The binder covers a surface of bacterial serine acetyltransferase made of strands and loops, where an exposed strand edge runs among phenylalanine, isoleucine and lysine side chains.

The target sequence is: MQLYLTRLISFCYRIYFRLFGITIPSSVTIGKNVFISKGFSAKKGTITVGAGSELLKGSVLKAYGGEINIGKKTYIGEYAVIYGHGNVWIGDNVLIAMQTTIVSSNHDIPSKHTLIRSQGDILLPVHIGNDVWIGAGAKILGNVNIGDGCVVGAGAVVTKDLPPYAIAVGVPAKIIGYRND

The starting design, a 70-residue minibinder, is: MYKHRGYSIETIYDKKDDDAILFVIIYDPDGEVIVIMSFDVLATDDQDIIALIKQFGVNQGIENIDEDLQ

This is the structural model for those sequences.
């Protein structure tokens, strides 16, 4: 089997076996115009994508020296963006719909005499459990823990933790119910 | 594999039927993968055109390295 010739599987295995920085098994589907980077100036950033997961067209995974860990059979929709500065953990069987943004950092708001851009990052981890559905265009802000089984409405802005099986919608997202037995 | 400023750039052309993806992989000087890009590209069996597609990929890798090291 030639290293540089296409077999659908061989590309993912070469990446998986070479380094621990980015681990994507052969069963992961990578769409067109996908961008995956741990960063050049970073020391130990990591990106791990579990078996059977899908990274759809235009999705962006940037670790920025932190960790992005995506579980098994998890769907990253078209043009979704995940920034891993403060670490992002996404469980198994998660549906991240198109154009969702997940950020794990912030900047301080300085006085009017200091540039906002000169502020350092505040690292704010994000954890998303298993069997979660994040609706299209949702924004998941830093320092948020979304429990297993949650449903987040399209366009929602999640600023606070969601307990397991909560259904949350709106800007800011508010719990409107829970999944039934 | 193309080397640029101590980094290495690998291109992989993957064609299925009428569909094709070019993967561009950047390795740091220690051989660790740091960037993966994929591009929608022309599906063809023409080896001269595939070589041009791969050259496009190398140029994208060079540009990415140069931008991030500035």
């Amino acid at each position: 089997m030639q290293l540089y010739l296409t077999r659908l599987i061989s590309f993912c295995y070469r990446i998986y076996f070479r380094l621990f920085g980015i681990t994507i098994p052969s069963s992961v589907t990578i769409g067109k115009n996908v961008f995956i980077s741990k960063g050049f100036s970073a020391k130990k950033g990591t990106i791990t994508v579990g078996a059977g997961s899908e990274l759809l067209k235009g999705s962006v995974l940037k670790a920025y020296g932190g960790e992005i860990n995506i579980g098994k059979k998890t769907y990253i929709g078209e043009y979704a963006v995940i920034y891993g500065h403060g670490n992002v953990w996404i469980g198994d069987n998660v549906l991240i719909a198109m154009q969702t943004t997940i950020v794990s950092s912030n900047h301080d708001i300085p006085s009017k005499h200091t540039l906002i851009r000169s502020q350092g990052d505040i690292l704010l981890p994000v954890h998303i459990g298993n069997d979660v559905w994040i609706g299209a265009g949702a924004k998941i802000l830093g320092n948020v823990n979304i429990g297993d089984g949650c449903v987040v409405g399209a366009g929602a802005v999640v600023t606070k933790d969601l307990p397991p099986y909560a259904i949350a919608v709106g800007v800011p997202a508010k719990i409107i119910g829970y999944r039934n037995d | 594999m193309y080397k640029h400023r101590g980094y290495s750039i690998e291109t992989i052309y993957d064609k299925k039927d009428d569909d094709a993806i070019l993967f561009v992989i950047i390795y740091d000087p220690d051989g660790e993968v740091i960037v993966i890009m994929s591009f929608d590209v022309l599906a063809t069996d023409d080896q001269d055109i595939i070589a041009l597609i791969k050259q496009f990929g190398v140029n994208q890798g060079i540009e990415n390295i140069d931008e991030d090291l500035q």

All structures and effects on binding described here come from computation, with no experiment behind them.

In the starting model, the binder's fourth strand pairs with the target's edge through backbone hydrogen bonds from binder I34, I36, S38 and D40. The third strand adds hydrophobic contacts, and several binder side chains, some from the helix, gather around target F40. Each step makes one or two substitutions in the incumbent, the best design so far, and is judged against it.

Step 1 makes Y7M in the binder's second strand, where the tyrosine rests against target F40. The prediction for Y7M: probably a worse binder. The model cannot place this variant reliably, so there are no new contacts to read. A flexible methionine may be a poor replacement for one aromatic ring lying against another.

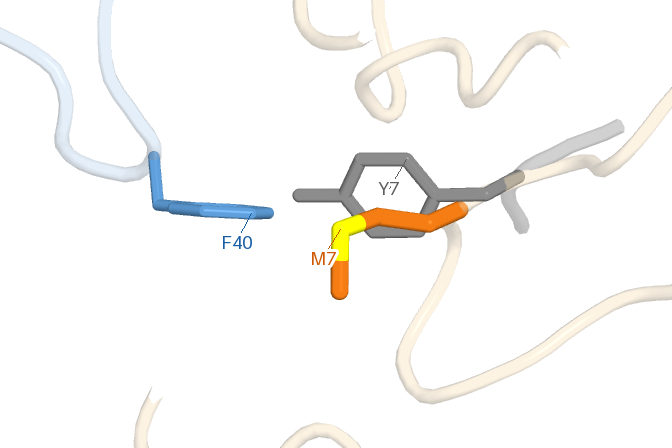
Y7M is shown beside target F40, with the old side chain in gray, the new one in orange and the target in blue. Only one of the repeated predictions is pictured each time, with dashes for its possible hydrogen bonds; the description keeps to bonds found in a majority of the models.

Step 2 makes E32D, shortening a binder loop residue that forms a salt bridge with target K38. With E32D, predicted affinity stays about where it was, and the incumbent is kept. The aspartate gives up the bridge and lies against target F20, which suggests that the ion pair contributes little or that the new contact offsets its loss.

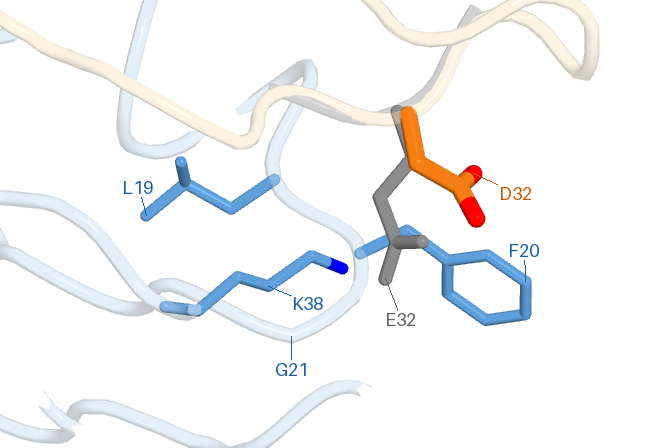
E32D is shown with target L19, F20, G21 and K38.

Step 3 combines V35Y and D68L. Binder V35, on the fourth strand, sits among target F35, S37 and F40, while binder D68 meets that same F40 from the helix. The pair seems, in the model, highly unfavorable to binding, and no dependable complex emerges. Tyrosine may be too large for the valine's niche, but either substitution could be responsible.

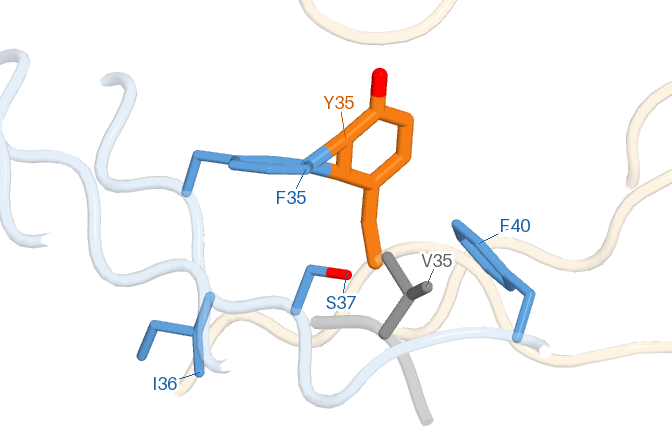
V35Y is shown with target F35, I36, S37 and F40.

Step 4 pairs V33M with F39Y. Binder V33, in a loop, only grazes target I15, I22 and K38, and binder F39, on the fourth strand, hardly reaches target N33. Bearing both, the binder is predicted to bind with much the same strength, so neither is retained. The methionine settles against target I15, while the tyrosine stays marginal. An added contact at the rim need not bring a gain.

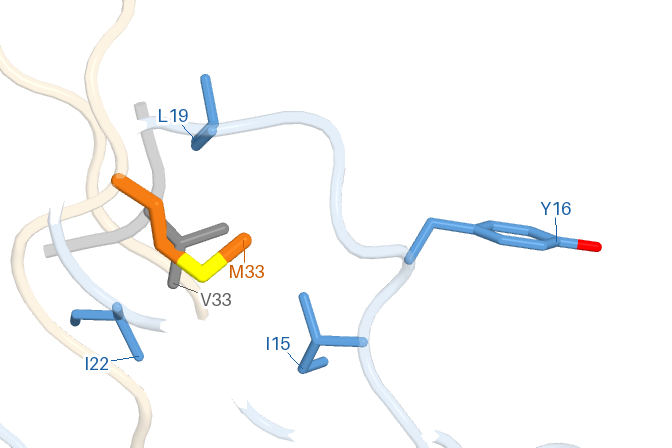
V33M is shown with target I15, Y16, L19 and I22.

Step 5 makes D68I alone, replacing the helix aspartate that touches target F40. The computed verdict: probably a far worse binder, with no trustworthy placement on the target. Isoleucine might look like a natural partner for phenylalanine, but its bulk branches close to the backbone and may fit badly at this end of the helix.

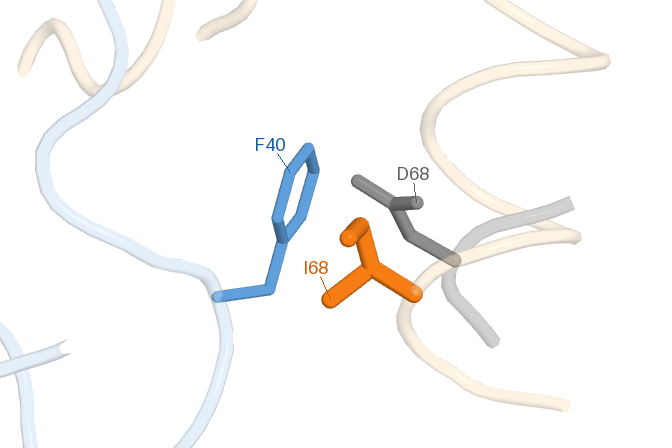
D68I is shown beside target F40.

Step 6 makes D40S on the fourth strand. The aspartate lies against target K32, forms a salt bridge with it, and hydrogen-bonds through its backbone to target N33. With D40S, modelled affinity is essentially unchanged, and the incumbent stands. Serine keeps the packing and the backbone bond, and binder V33 gains contact with target I22. The bridge appears dispensable, perhaps because binder D19 also pairs with that lysine.

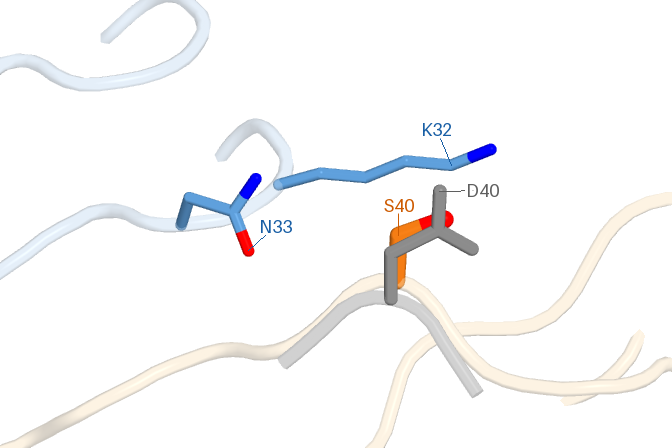
D40S is shown with target K32 and N33.

Step 7 combines E32Q and S38Q. Binder E32 pairs with target K38. Binder S38 makes backbone bonds with target N33 and V34, while its hydroxyl bonds to the backbone of target G31, N33 and V34. Together the substitutions appear unfavorable to predicted binding, and the bound arrangement becomes uncertain. Glutamine is probably too long to replace a hydroxyl tucked against the main chain, though the loop's lost charge may also matter.

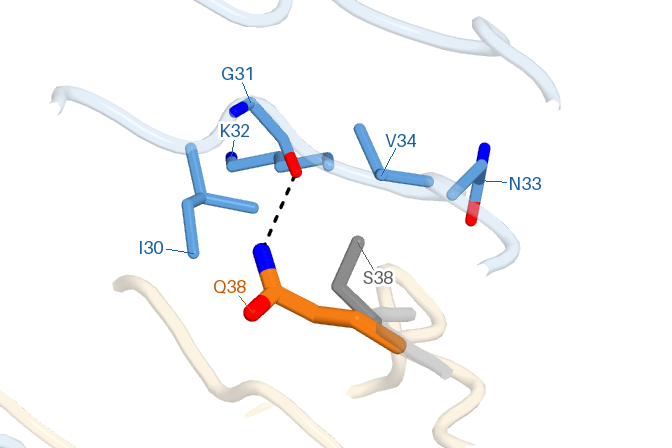
S38Q is shown with target I30, G31, K32, N33 and V34.

Step 8 makes F23I and S38A, changing the third-strand ring that contacts target I30 and the serine that bonds to the target's backbone. So altered, the binder is expected to bind much less strongly. The model offers no reliable contacts. Alanine lacks the hydroxyl and isoleucine has less surface than the ring, and either loss could account for the drop.

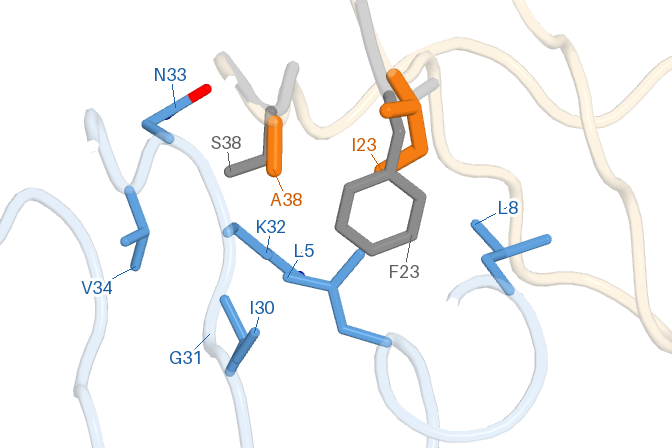
S38A and F23I are shown with target L5, L8 and I30 through V34.

Step 9 changes that same hydrogen-bonding serine alone, with S38P. The prediction: probably a far worse binder, and one the model cannot seat with confidence. Proline has neither a hydroxyl nor a backbone NH, and its ring distorts strands, so it likely disrupts the pairing with the target's edge.

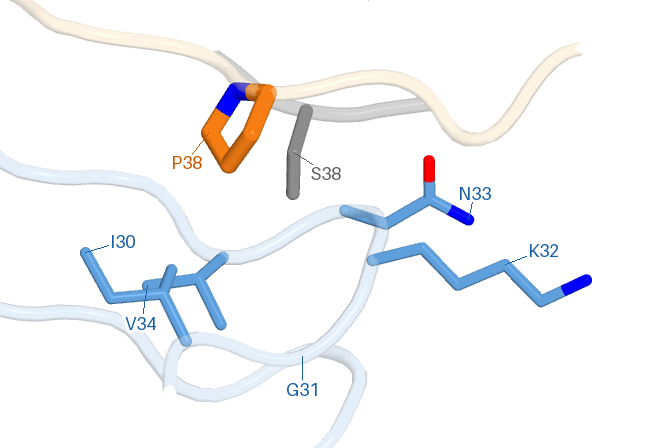
S38P is shown with target I30 through V34.

Step 10 combines F23W, at the ring touching target I30, with D68G, at the helix position touching target F40. With these two, predicted affinity rises, and the variant becomes the incumbent. Tryptophan keeps the contact with target I30, while glycine all but lets go of target F40. The larger ring may cover the hydrophobic surface better, or glycine may relieve crowding where leucine and isoleucine could not. This step cannot separate the two effects.

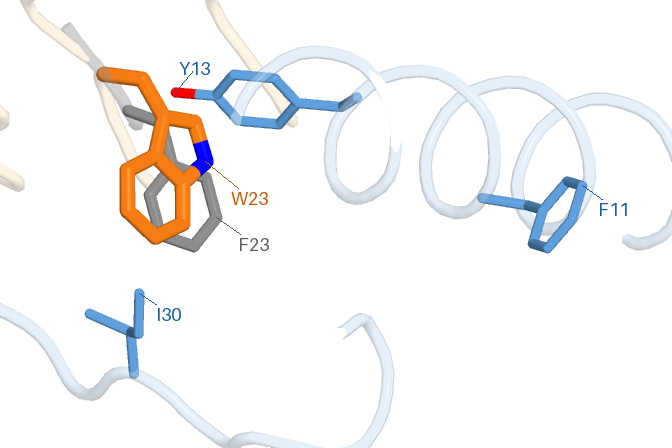
F23W is shown with target F11, Y13 and I30.

Step 11 makes I21M and L52A. Binder I21, on the third strand, leans on target K32, and binder L52, in the helix, has no consistent contact with the target. Placed in the incumbent, the pair seems favorable to modelled binding, and both are carried forward. Methionine still contacts target K32, while binder I25 picks up target F11 and binder V33 picks up target L19. A flexible chain may follow the lysine's hydrocarbon stem more closely, though an indirect effect of L52A is also possible.

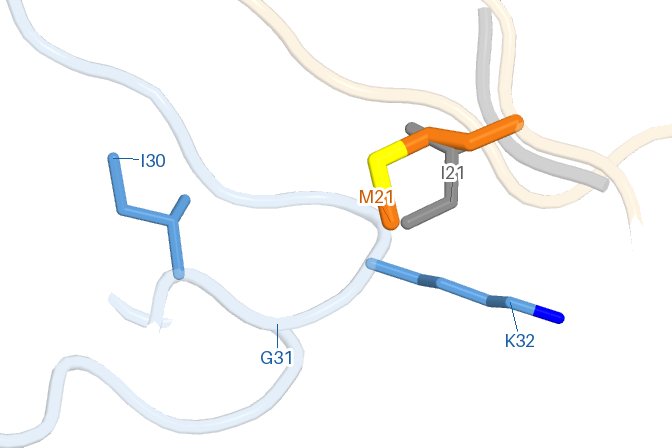
I21M is shown with target I30, G31 and K32.

Step 12 combines the reversion M21I, beside target K32, with N64L at a helix position that now touches target F35. Bearing these substitutions, the binder is predicted to bind less strongly. Both positions keep their partners, but binder L69 loses contact with target F40. The result fits a preference for methionine at binder position 21, or a leucine that nudges the helix out of place.

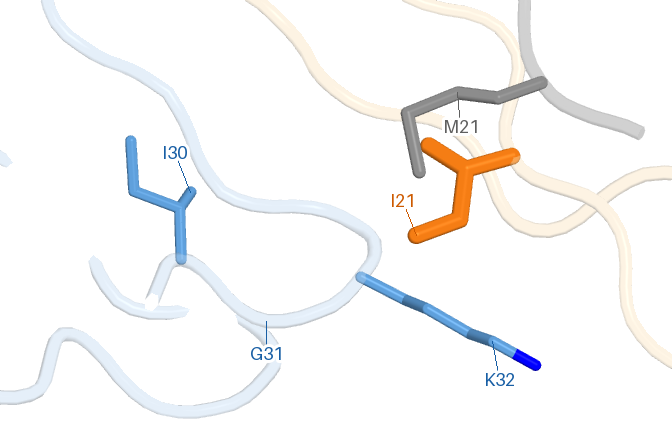
M21I is shown with target I30, G31 and K32.

Step 13 makes D19E and W23Y on the third strand. Binder D19 forms a salt bridge with target K32, and binder W23 lies against target F11 and I30. The computed verdict: probably a far worse binder. The glutamate scarcely reaches the lysine, and the tyrosine only brushes target I30. The binder shifts, losing the contacts gained in step 11 and the backbone bond from its D40 to target N33. Substitutions that conserve charge or aromatic character can apparently still spoil the fit.

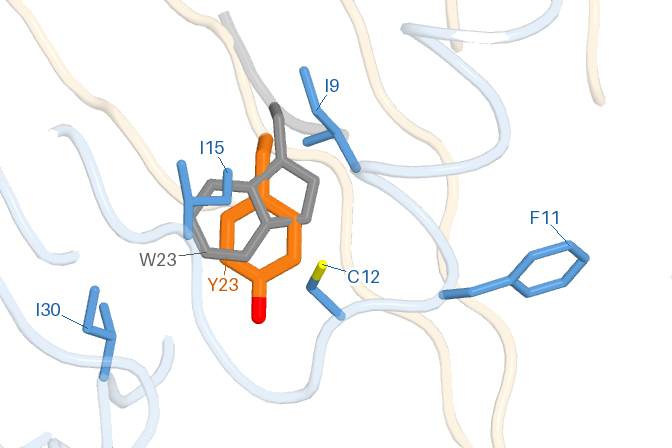
W23Y is shown with target I9, F11, C12, I15 and I30.

Step 14 makes N64A alone, at the helix asparagine next to target F35. With N64A, predicted affinity rises, and this design becomes the incumbent. Alanine keeps that contact as the binder repositions, and binder I25 parts from target F11. A small, helix-favoring side chain may let the helix settle more comfortably than asparagine or leucine does, although the contacts alone do not explain the gain.

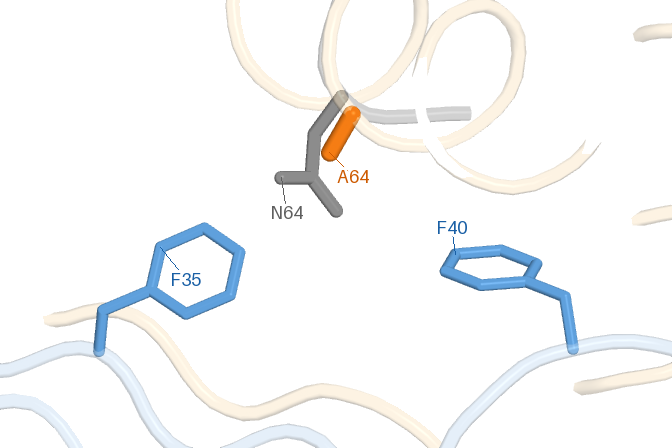
N64A is shown with target F35 and F40.

Step 15 combines I36V and S38M on the fourth strand. Binder I36 touches target F17 and pairs its backbone with target I36, while binder S38 bonds to target G31, N33 and V34. In the model, the pair seems strongly unfavorable to binding, and it is discarded. Valine preserves the isoleucine's contacts. Methionine meets target I30 but keeps only the backbone bond to target N33. Binder W23 moves from target I30 to F17, and the salt bridges from binder D19 to target K32 and from binder E32 to target K44 disappear. New contacts from binder V33 to target F20 and K38 do not compensate. Methionine is the likelier cause, since it removes the hydroxyl and may displace the tryptophan, but it is not tested alone.

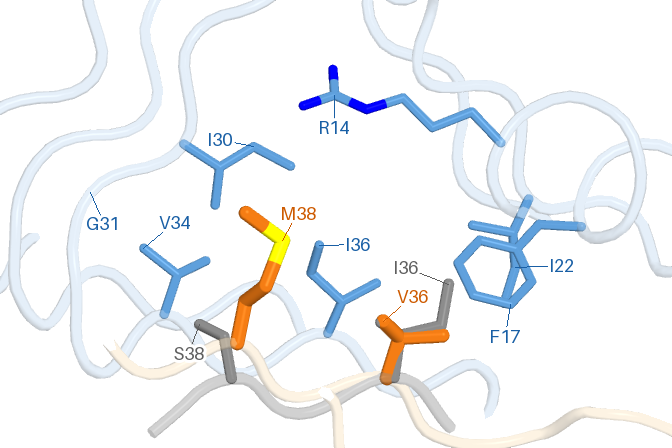
S38M and I36V are shown with target residues including F17, I30, G31, V34 and I36.

The best design overall comes from step 14. It carries I21M, F23W, L52A, N64A and D68G, has a confidently modelled interface, and is predicted to be a far better binder than the starting design.

Its sequence is: MYKHRGYSIETIYDKKDDDAMLWVIIYDPDGEVIVIMSFDVLATDDQDIIAAIKQFGVNQGIEAIDEGLQ

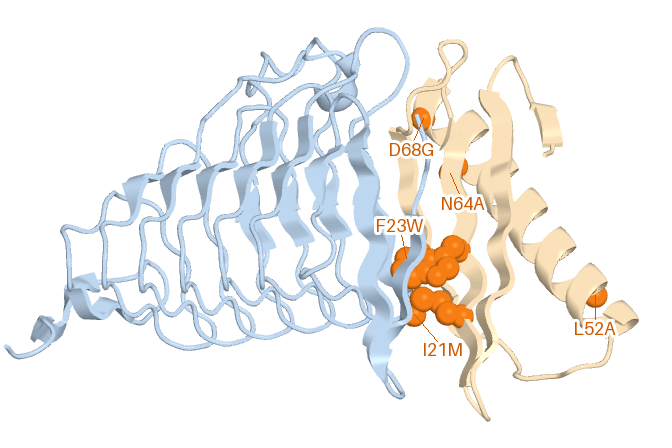
The final complex is shown with the target in pale blue, the binder in pale orange and the side chains that differ from the start as orange spheres.

Against this target, the predictions favor a binder strand that pairs with the exposed edge through positions 34, 36, 38 and 40, with serine at 38 to reach the target's backbone. Every variant replacing that serine fares worse, although only proline is tested alone. Beside this strand, the favored design has tryptophan at 23 over target I30 and methionine at 21 along target K32, each adopted together with a second substitution. Variants with isoleucine or tyrosine at 23, also made in pairs, fare far worse.

Around target F35 and F40, the predictions favor keeping binder Y7 and V35, with binder I65 and L69 supplying hydrophobic contact and small residues occupying helix positions 64 and 68. Bulky aliphatic side chains at those two positions are best avoided. Acidic binder residues at 19, 28, 32 and 40 complement target K32, K38 and K44, but the starting salt bridges from 32 and 40 can each be lost at little predicted cost. Intact strand pairing and side chains of fitting size appear to matter more than either of those ion pairs.